# A nanobody against 4a-hydroxytetrahydrobiopterin dehydratase

The target, 4a-hydroxytetrahydrobiopterin dehydratase from Methanomicrobiales: MELASMTCTPNIEGISPLTRKEVFDLRHEVAGWSLADGRLTRRFALKSFQECLDFIGEIAGLAAQQGHFPDIAITEQRYVEIAWYSYACGGLTLNDFIMAAKINSRAFTRSGMQI

The starting nanobody, numbered sequentially along its chain: QVQLQESGGGLVQAGGSLTLSCAVSGLTFSTKAMGWFRQAPGKEREFVAAINAKGDIPYYTDSVKGRFTISRDNAKNTVFLQMNSLKPEDTAVYYCAAREDDSLVFPWRPSAYAYWGQGTQVTVSS

Co-folded model of the target and the binder:
């Protein structure tokens, strides 16, 4: 809840990424997300390709509001894969966890879709 | 002995501005991350803003983003909270807090902060 209520900070170029311990501790704040290849990732199952596009549109709106953007893919026509990573500093930052938490707090109670 | 002393609170009309200051002594201020919290009557103390030791990486709660600015002056051992476009819901006692280091992990958690000021009242009338 409180992580999801924070605002991403811009201009993170040059800050150190979170340490492994910090990432490990923060993972408990973002249920449903996994750590893979240094990214904070989650796969969402939707009912159709159009619903994937609608979901991505909502994510794009949130990302634009916060100024922090994920990698996004649609796979198997019905899955949206989201990966958070802070390219400006070469690792995970609090921004990545803020965004994952915001998605969790908004996710899909609107449509009831969750993995 | 570590001391954090807030000042600059008061009564202000909605839409107005205040600047809070927190003077810090008894620690190496320039190496500590700092935060501001607030507590309204009958509510839990809540996170407002935090800033790293260098002063270039701030974080804010959503409800104050765009209206409040945290900053610090390491030469004066002082952290600031500039509050603009104040609303009645900003009415609270505002607390300055210091971490033991420059970490901003879990900045929203009061338990991440080792030292606390006594607070300054901000009252925003409609």

All structures and outcomes here were computed rather than measured.

## The CDR2 and CDR3 side chains

Trial 1 put valine in place of the binder's Tyr59, leucine in place of Phe106 and valine in place of Trp108. On the target, Tyr59 had contacted Met6, Thr9, Leu94 and Ile98; Phe106 had covered Asp25, Leu26 and Glu29; and Trp108 had met Glu2, Leu3, Met6 and Glu29. Predicted binding deteriorated sharply against the starting design, and no reliable pose emerged. Losing three aromatic rings probably removed too much packing surface.

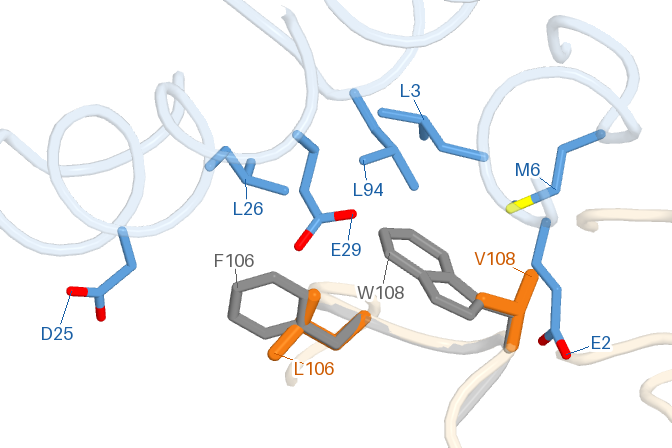
Valine at 108 and leucine at 106, overlaid on the earlier pose near target Met6, Leu26 and Glu29, with old side chains gray, new ones orange and target residues blue. The close-ups each come from a single predicted structure, whose polar contacts are dashed; the text goes by what most predictions agree on, which may be fewer bonds.

Trial 2 placed tyrosine at the binder's Trp108 and lysine at Arg109, which had formed a salt bridge with target Glu29. The pair was expected to strengthen binding and became the running best. Tyr108 still lay against target Glu2, Leu3 and Met6 and now hydrogen-bonded to Glu29, while Lys109 preserved the salt bridge. The new bond may have helped, but neither substitution was tested alone.

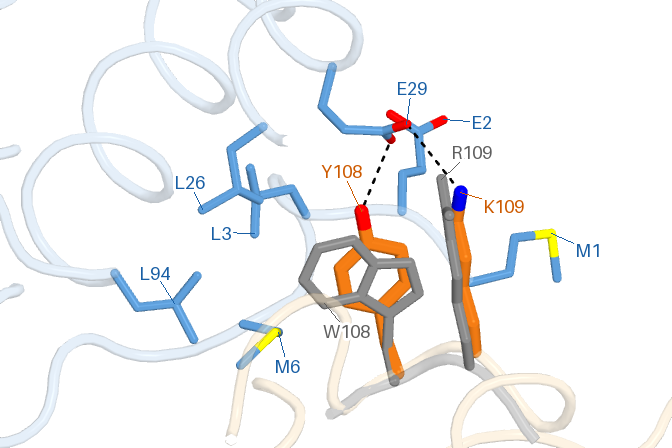
Tyrosine at 108 and lysine at 109, with target Glu2, Leu3, Met6 and Glu29.

## Position 59 in CDR2

Trial 3 tried leucine in place of the binder's Tyr59, the ring spanning target Met6, Thr9, Leu94 and Ile98. This variant was predicted to bind far less avidly than the running best and could not be placed with confidence. Hydrophobicity alone was apparently insufficient, perhaps because leucine lacks tyrosine's reach and flat face.

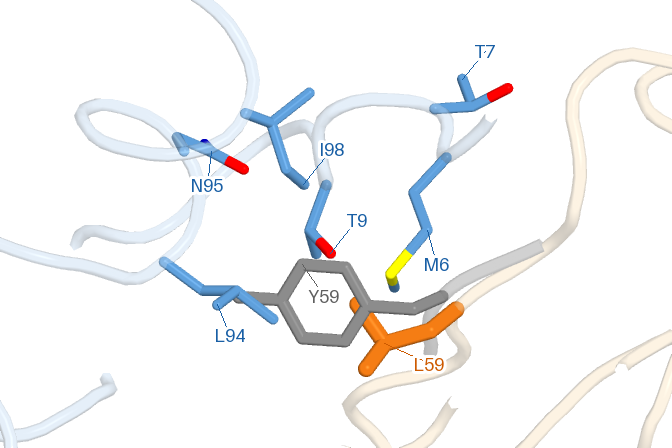
Leucine at 59, with target Met6, Thr9, Leu94 and Ile98.

Trial 4 replaced the same tyrosine with glutamine. Modelled recognition of the target was poorer than in the running best. Gln59 touched only target Met6, suggesting that a flexible amide could not cover the patch as the ring had. The contacts did not explain why it fared less badly than leucine.

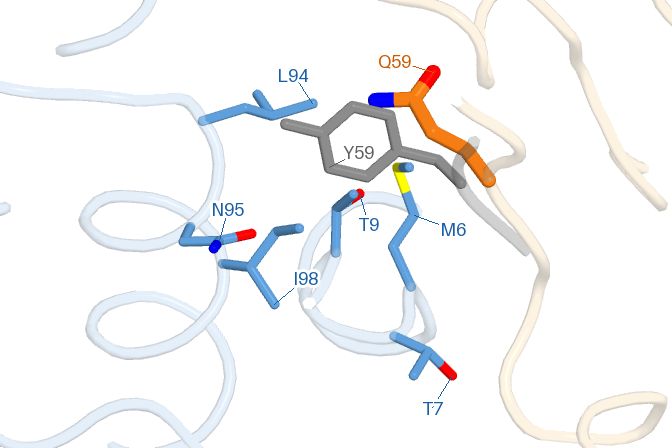
Glutamine at 59, with target Met6, Thr9, Leu94 and Ile98.

## CDR3 around target Glu29

Trial 5 introduced lysine in place of the binder's Leu104, which had grazed target Leu94, and tyrosine in place of Lys109, the partner of target Glu29. These were predicted to weaken binding greatly, and no dependable pose resulted. Tyrosine cannot form a salt bridge, and the new lysine may have brought charge near a nonpolar surface; either could have mattered.

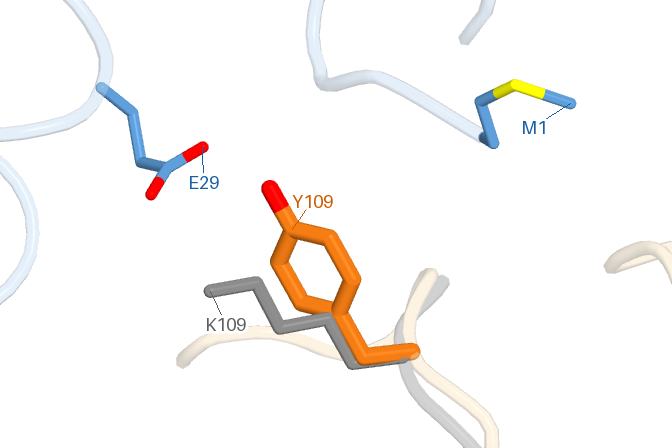
Tyrosine at 109, overlaid on the earlier pose beside target Met1 and Glu29.

Trial 6 put serine in place of the binder's Pro58, tyrosine in place of Phe106 and isoleucine in place of Tyr108. Pro58 had made a backbone hydrogen bond to target Thr9, and the two rings had flanked target Glu29. Computed binding fell below the running best. Ser58 kept the bond, and Tyr106 added one to the backbone of target Asp25. However, Ile108 lost target Leu3 and Glu29, and the binder's Lys109 lost its salt bridge, which plausibly outweighed the gain.

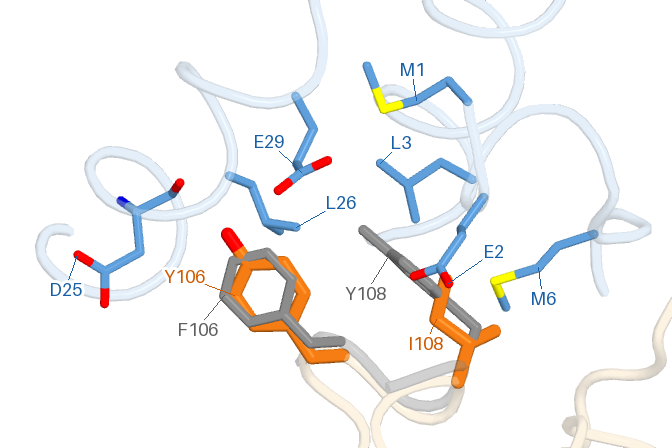
Isoleucine at 108 and tyrosine at 106, with target Leu3, Met6, Asp25 and Glu29.

## The surface around target Met6 and Leu94

Trial 7 combined arginine in place of the binder's Tyr59, threonine in place of Pro107 and valine in place of Tyr108. All three original residues had touched target Met6, and the first two also Leu94. Much weaker binding than the running best was expected, with no trustworthy pose. Adding charge and polarity while removing two rings probably suited this largely nonpolar surface poorly.

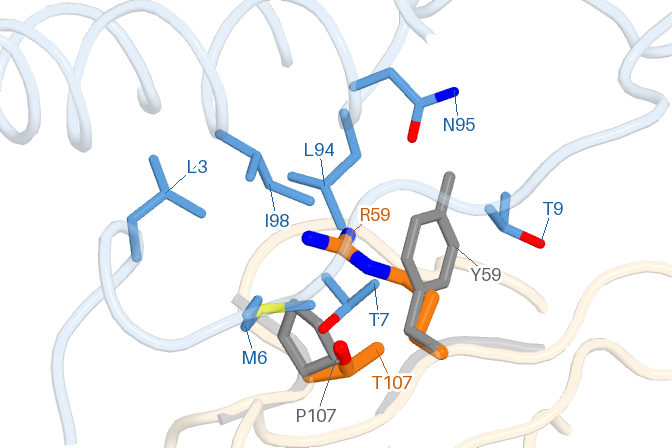
Arginine at 59 and threonine at 107, overlaid on the earlier pose near target Met6, Leu94 and Ile98.

Trial 8 placed asparagine at both Pro58 and Tyr59, binder neighbours that had contacted target Thr9. The variant was predicted to bind far less well than the running best, and its pose was uncertain. Given the single substitutions at 59, losing the tyrosine could have been enough, although removing proline may also have loosened the loop.

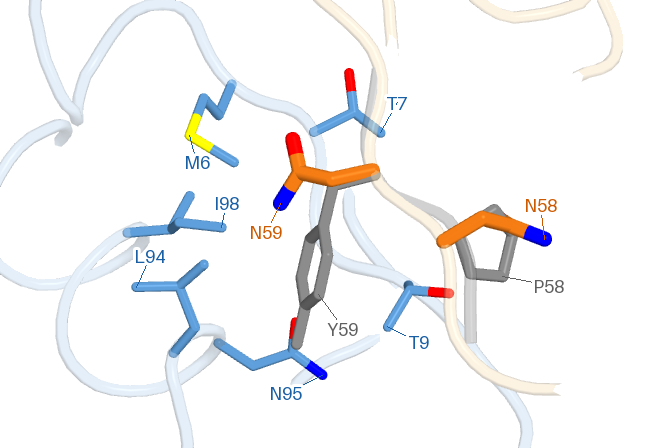
Asparagines at 58 and 59, overlaid on the earlier pose near target Met6, Thr9 and Leu94.

Trial 9 tested phenylalanine in place of the binder's Pro107, which had rested against target Met6 and Leu94. Predicted recognition was far better, and this became the running best. Phe107 met the same two residues, probably covering their nonpolar side chains more fully. The surroundings also shifted: in the binder's framework, Glu46 gained contact with target Met1 and Thr61 with Met6, while the binder's Tyr59 lost Met6.

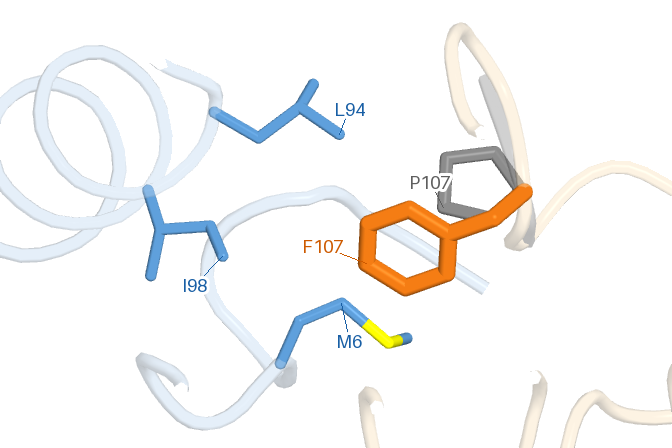
Phenylalanine at 107, with target Met6, Leu94 and Ile98.

## CDR3 along the target helix, and position 57

Trial 10 put threonine in place of the binder's Ser103, which had brushed target Glu22, and asparagine in place of both Phe106 and Tyr108, the rings around target Glu29. The calculation predicted a large loss against the running best. Thr103 remained marginal, Asn106 only skimmed target Leu26 and Glu29, and Asn108 touched Met6 and hydrogen-bonded to the Met1 backbone. Small amides seemed unable to replace broad aromatic contact.

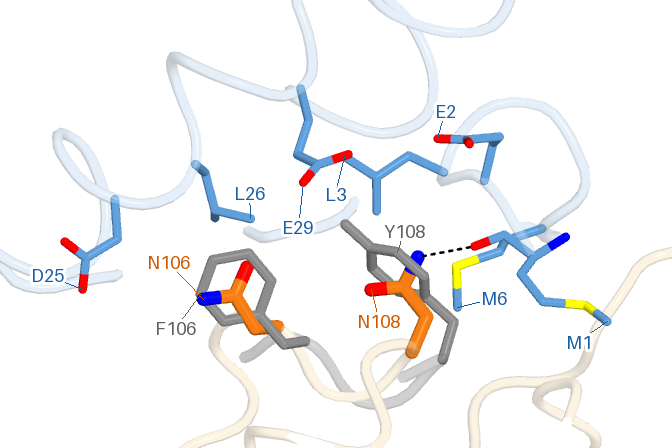
Asparagines at 106 and 108, with target Met1, Met6, Leu26 and Glu29.

Trial 11 brought leucine in place of the binder's Ile57, lysine in place of Glu100 and tryptophan in place of Tyr108. Ile57 had touched target Ile15, Glu100 had no stable contact, and Tyr108 had met target Glu2, Leu3, Met6 and Glu29. Predicted binding improved, and all three were carried forward in the running best. Leu57 and its neighbour Pro58 now pressed against target Thr9. Trp108 gave up the hydrogen bond to target Glu29 but lay against it and reached Leu26, while Lys100 still made no lasting contact. Wider packing was a plausible cause, though the credit could not be divided.

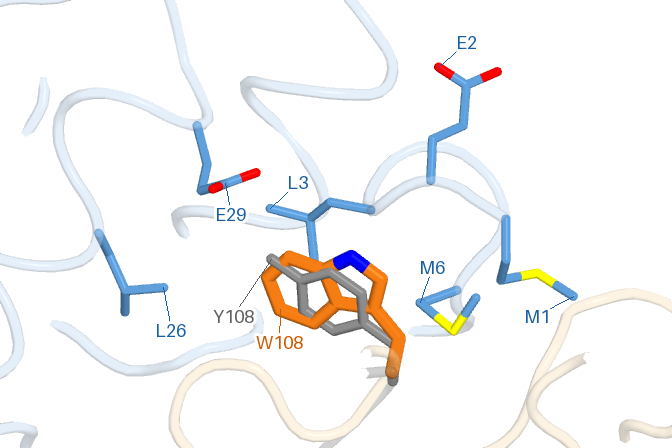
Tryptophan at 108, with target Glu2, Leu3, Met6, Leu26 and Glu29.

Trial 12 tried isoleucine in place of the binder's Val105, which had sat against target Glu22 and Leu26. Binding was expected to stay about the same, so the running best kept valine. Ile105 made the same contacts, and the binder's Ser103 gained a hydrogen bond to target Glu22. The extra carbon apparently fitted without adding much.

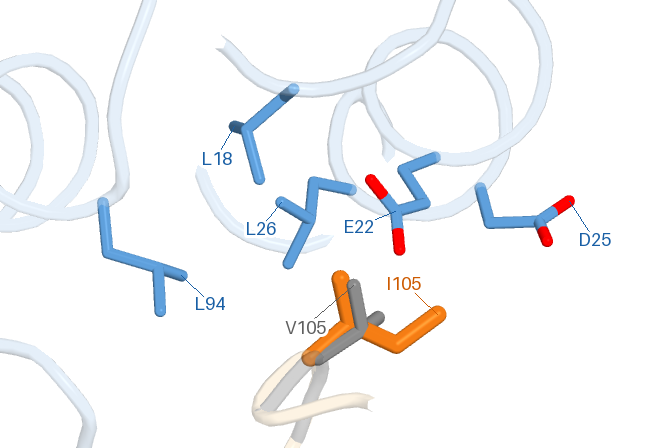
Isoleucine at 105, with target Glu22 and Leu26.

Trial 13 put proline in place of the binder's Leu57, which had contacted target Thr9 and Ile15, and leucine in place of Phe106, which had covered target Asp25, Leu26 and Glu29. The variant was predicted to bind far less avidly than the running best. Pro57 retained both partners, although the binder's Pro58 lost its packing against target Thr9. Leu106 only grazed target Leu26, making the missing ring the likelier cause.

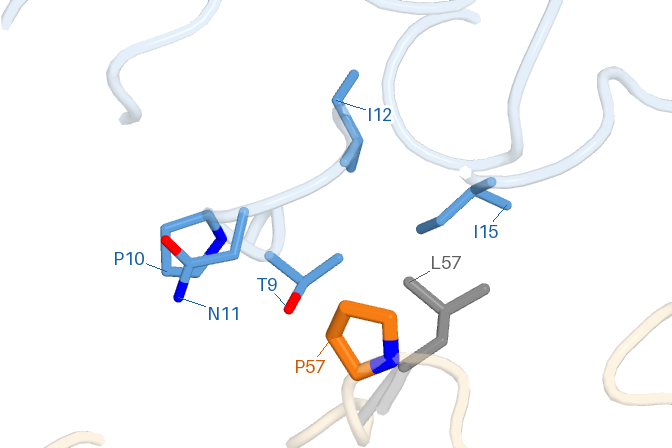
Proline at 57, with target Thr9, Ile12 and Ile15.

Trial 14 introduced threonine in place of the binder's Leu57, methionine in place of Leu104 and asparagine in place of Lys109. These had respectively touched target Thr9 and Ile15, brushed Leu94, and paired with Glu29. Modelled recognition was poorer than in the running best. Thr57 kept only target Ile15, the binder's Pro58 stopped packing against Thr9, and Met104 stayed peripheral. Neutral Asn109 found no steady partner, so lost packing and the lost salt bridge may both have contributed.

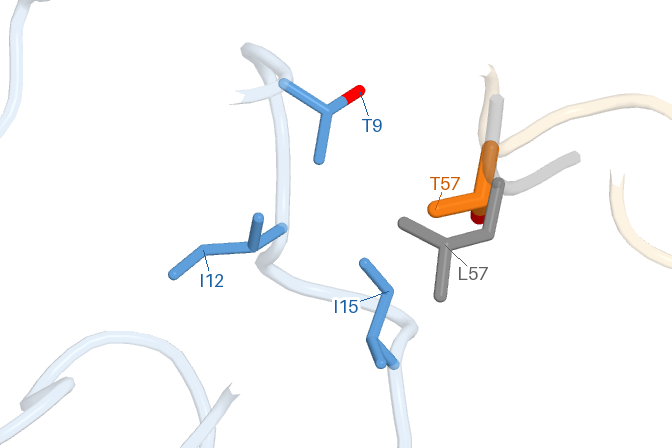
Threonine at 57, with target Thr9, Ile12 and Ile15.

Trial 15 restored isoleucine in place of the binder's Leu57, proline in place of Phe107 and arginine in place of Lys109. Their target partners had been Thr9 and Ile15, Met6 and Leu94, and Glu29, respectively. This was predicted to weaken binding greatly against the running best. Arg109 kept the salt bridge, and the binder's Tyr59 regained target Met6. However, Ile57 and Pro58 lost packing against target Thr9, Thr61 against Met6, and Trp108 against Leu26. Given trial 9, giving up Phe107 probably explained much of the decline.

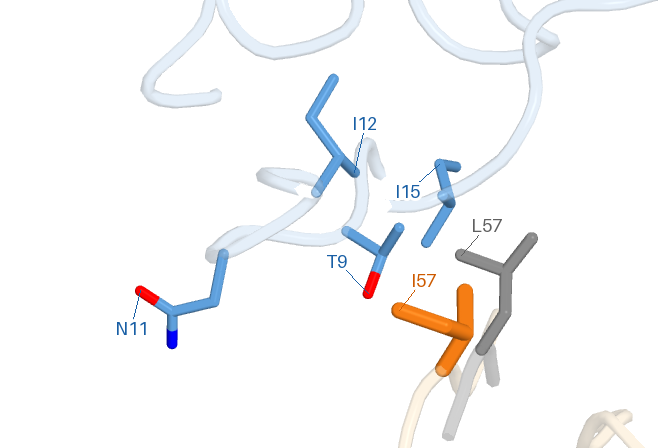
Isoleucine at 57, with target Thr9, Ile12 and Ile15.

## The whole interface

The best design came from trial 11 and differed from the start by Leu57, Lys100, Phe107 and Lys109. It was predicted to bind far better than the starting nanobody, with a confidently modelled interface.

Its sequence: QVQLQESGGGLVQAGGSLTLSCAVSGLTFSTKAMGWFRQAPGKEREFVAAINAKGDLPYYTDSVKGRFTISRDNAKNTVFLQMNSLKPEDTAVYYCAARKDDSLVFFWKPSAYAYWGQGTQVTVSS

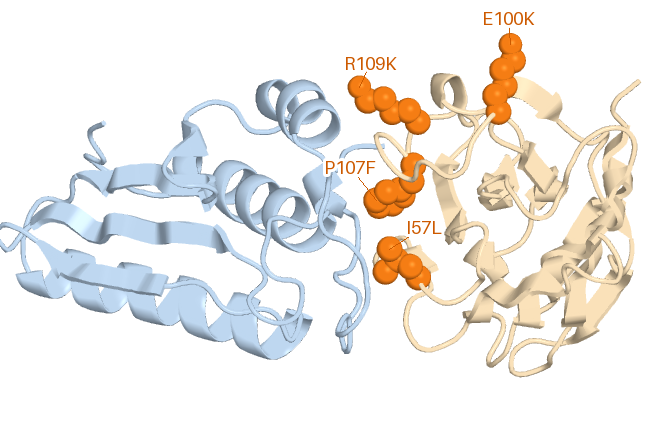
The final complex, with the target pale blue, the binder pale orange and side chains that differ from the start as orange spheres.

The predictions favored aromatic rings at four binder positions. Tyr59 covered target Thr9, Leu94 and Ile98, and no replacement tried matched it. Phe107, over target Met6 and Leu94, gave the only gain traceable to one substitution. Phe106 lay along the target helix bearing Asp25, Leu26 and Glu29, and tryptophan or tyrosine at 108 linked that helix to the target's N-terminus.

Around these rings, the better-predicted designs had lysine at binder position 109 facing target Glu29, where arginine also formed the salt bridge. Leucine at 57 suited target Thr9 and Ile15, valine and isoleucine served equally at 105, and Lys100 had no demonstrated role. The binder's framework residues Tyr60, Thr61 and Asp62 hydrogen-bonded to target Ser5 and Thr7, with Asp62 also pairing with Lys102, but these were never varied.

The predictions argued against aliphatic or small polar replacements for the rings and, less firmly because other substitutions always came with them, against uncharged residues at 109.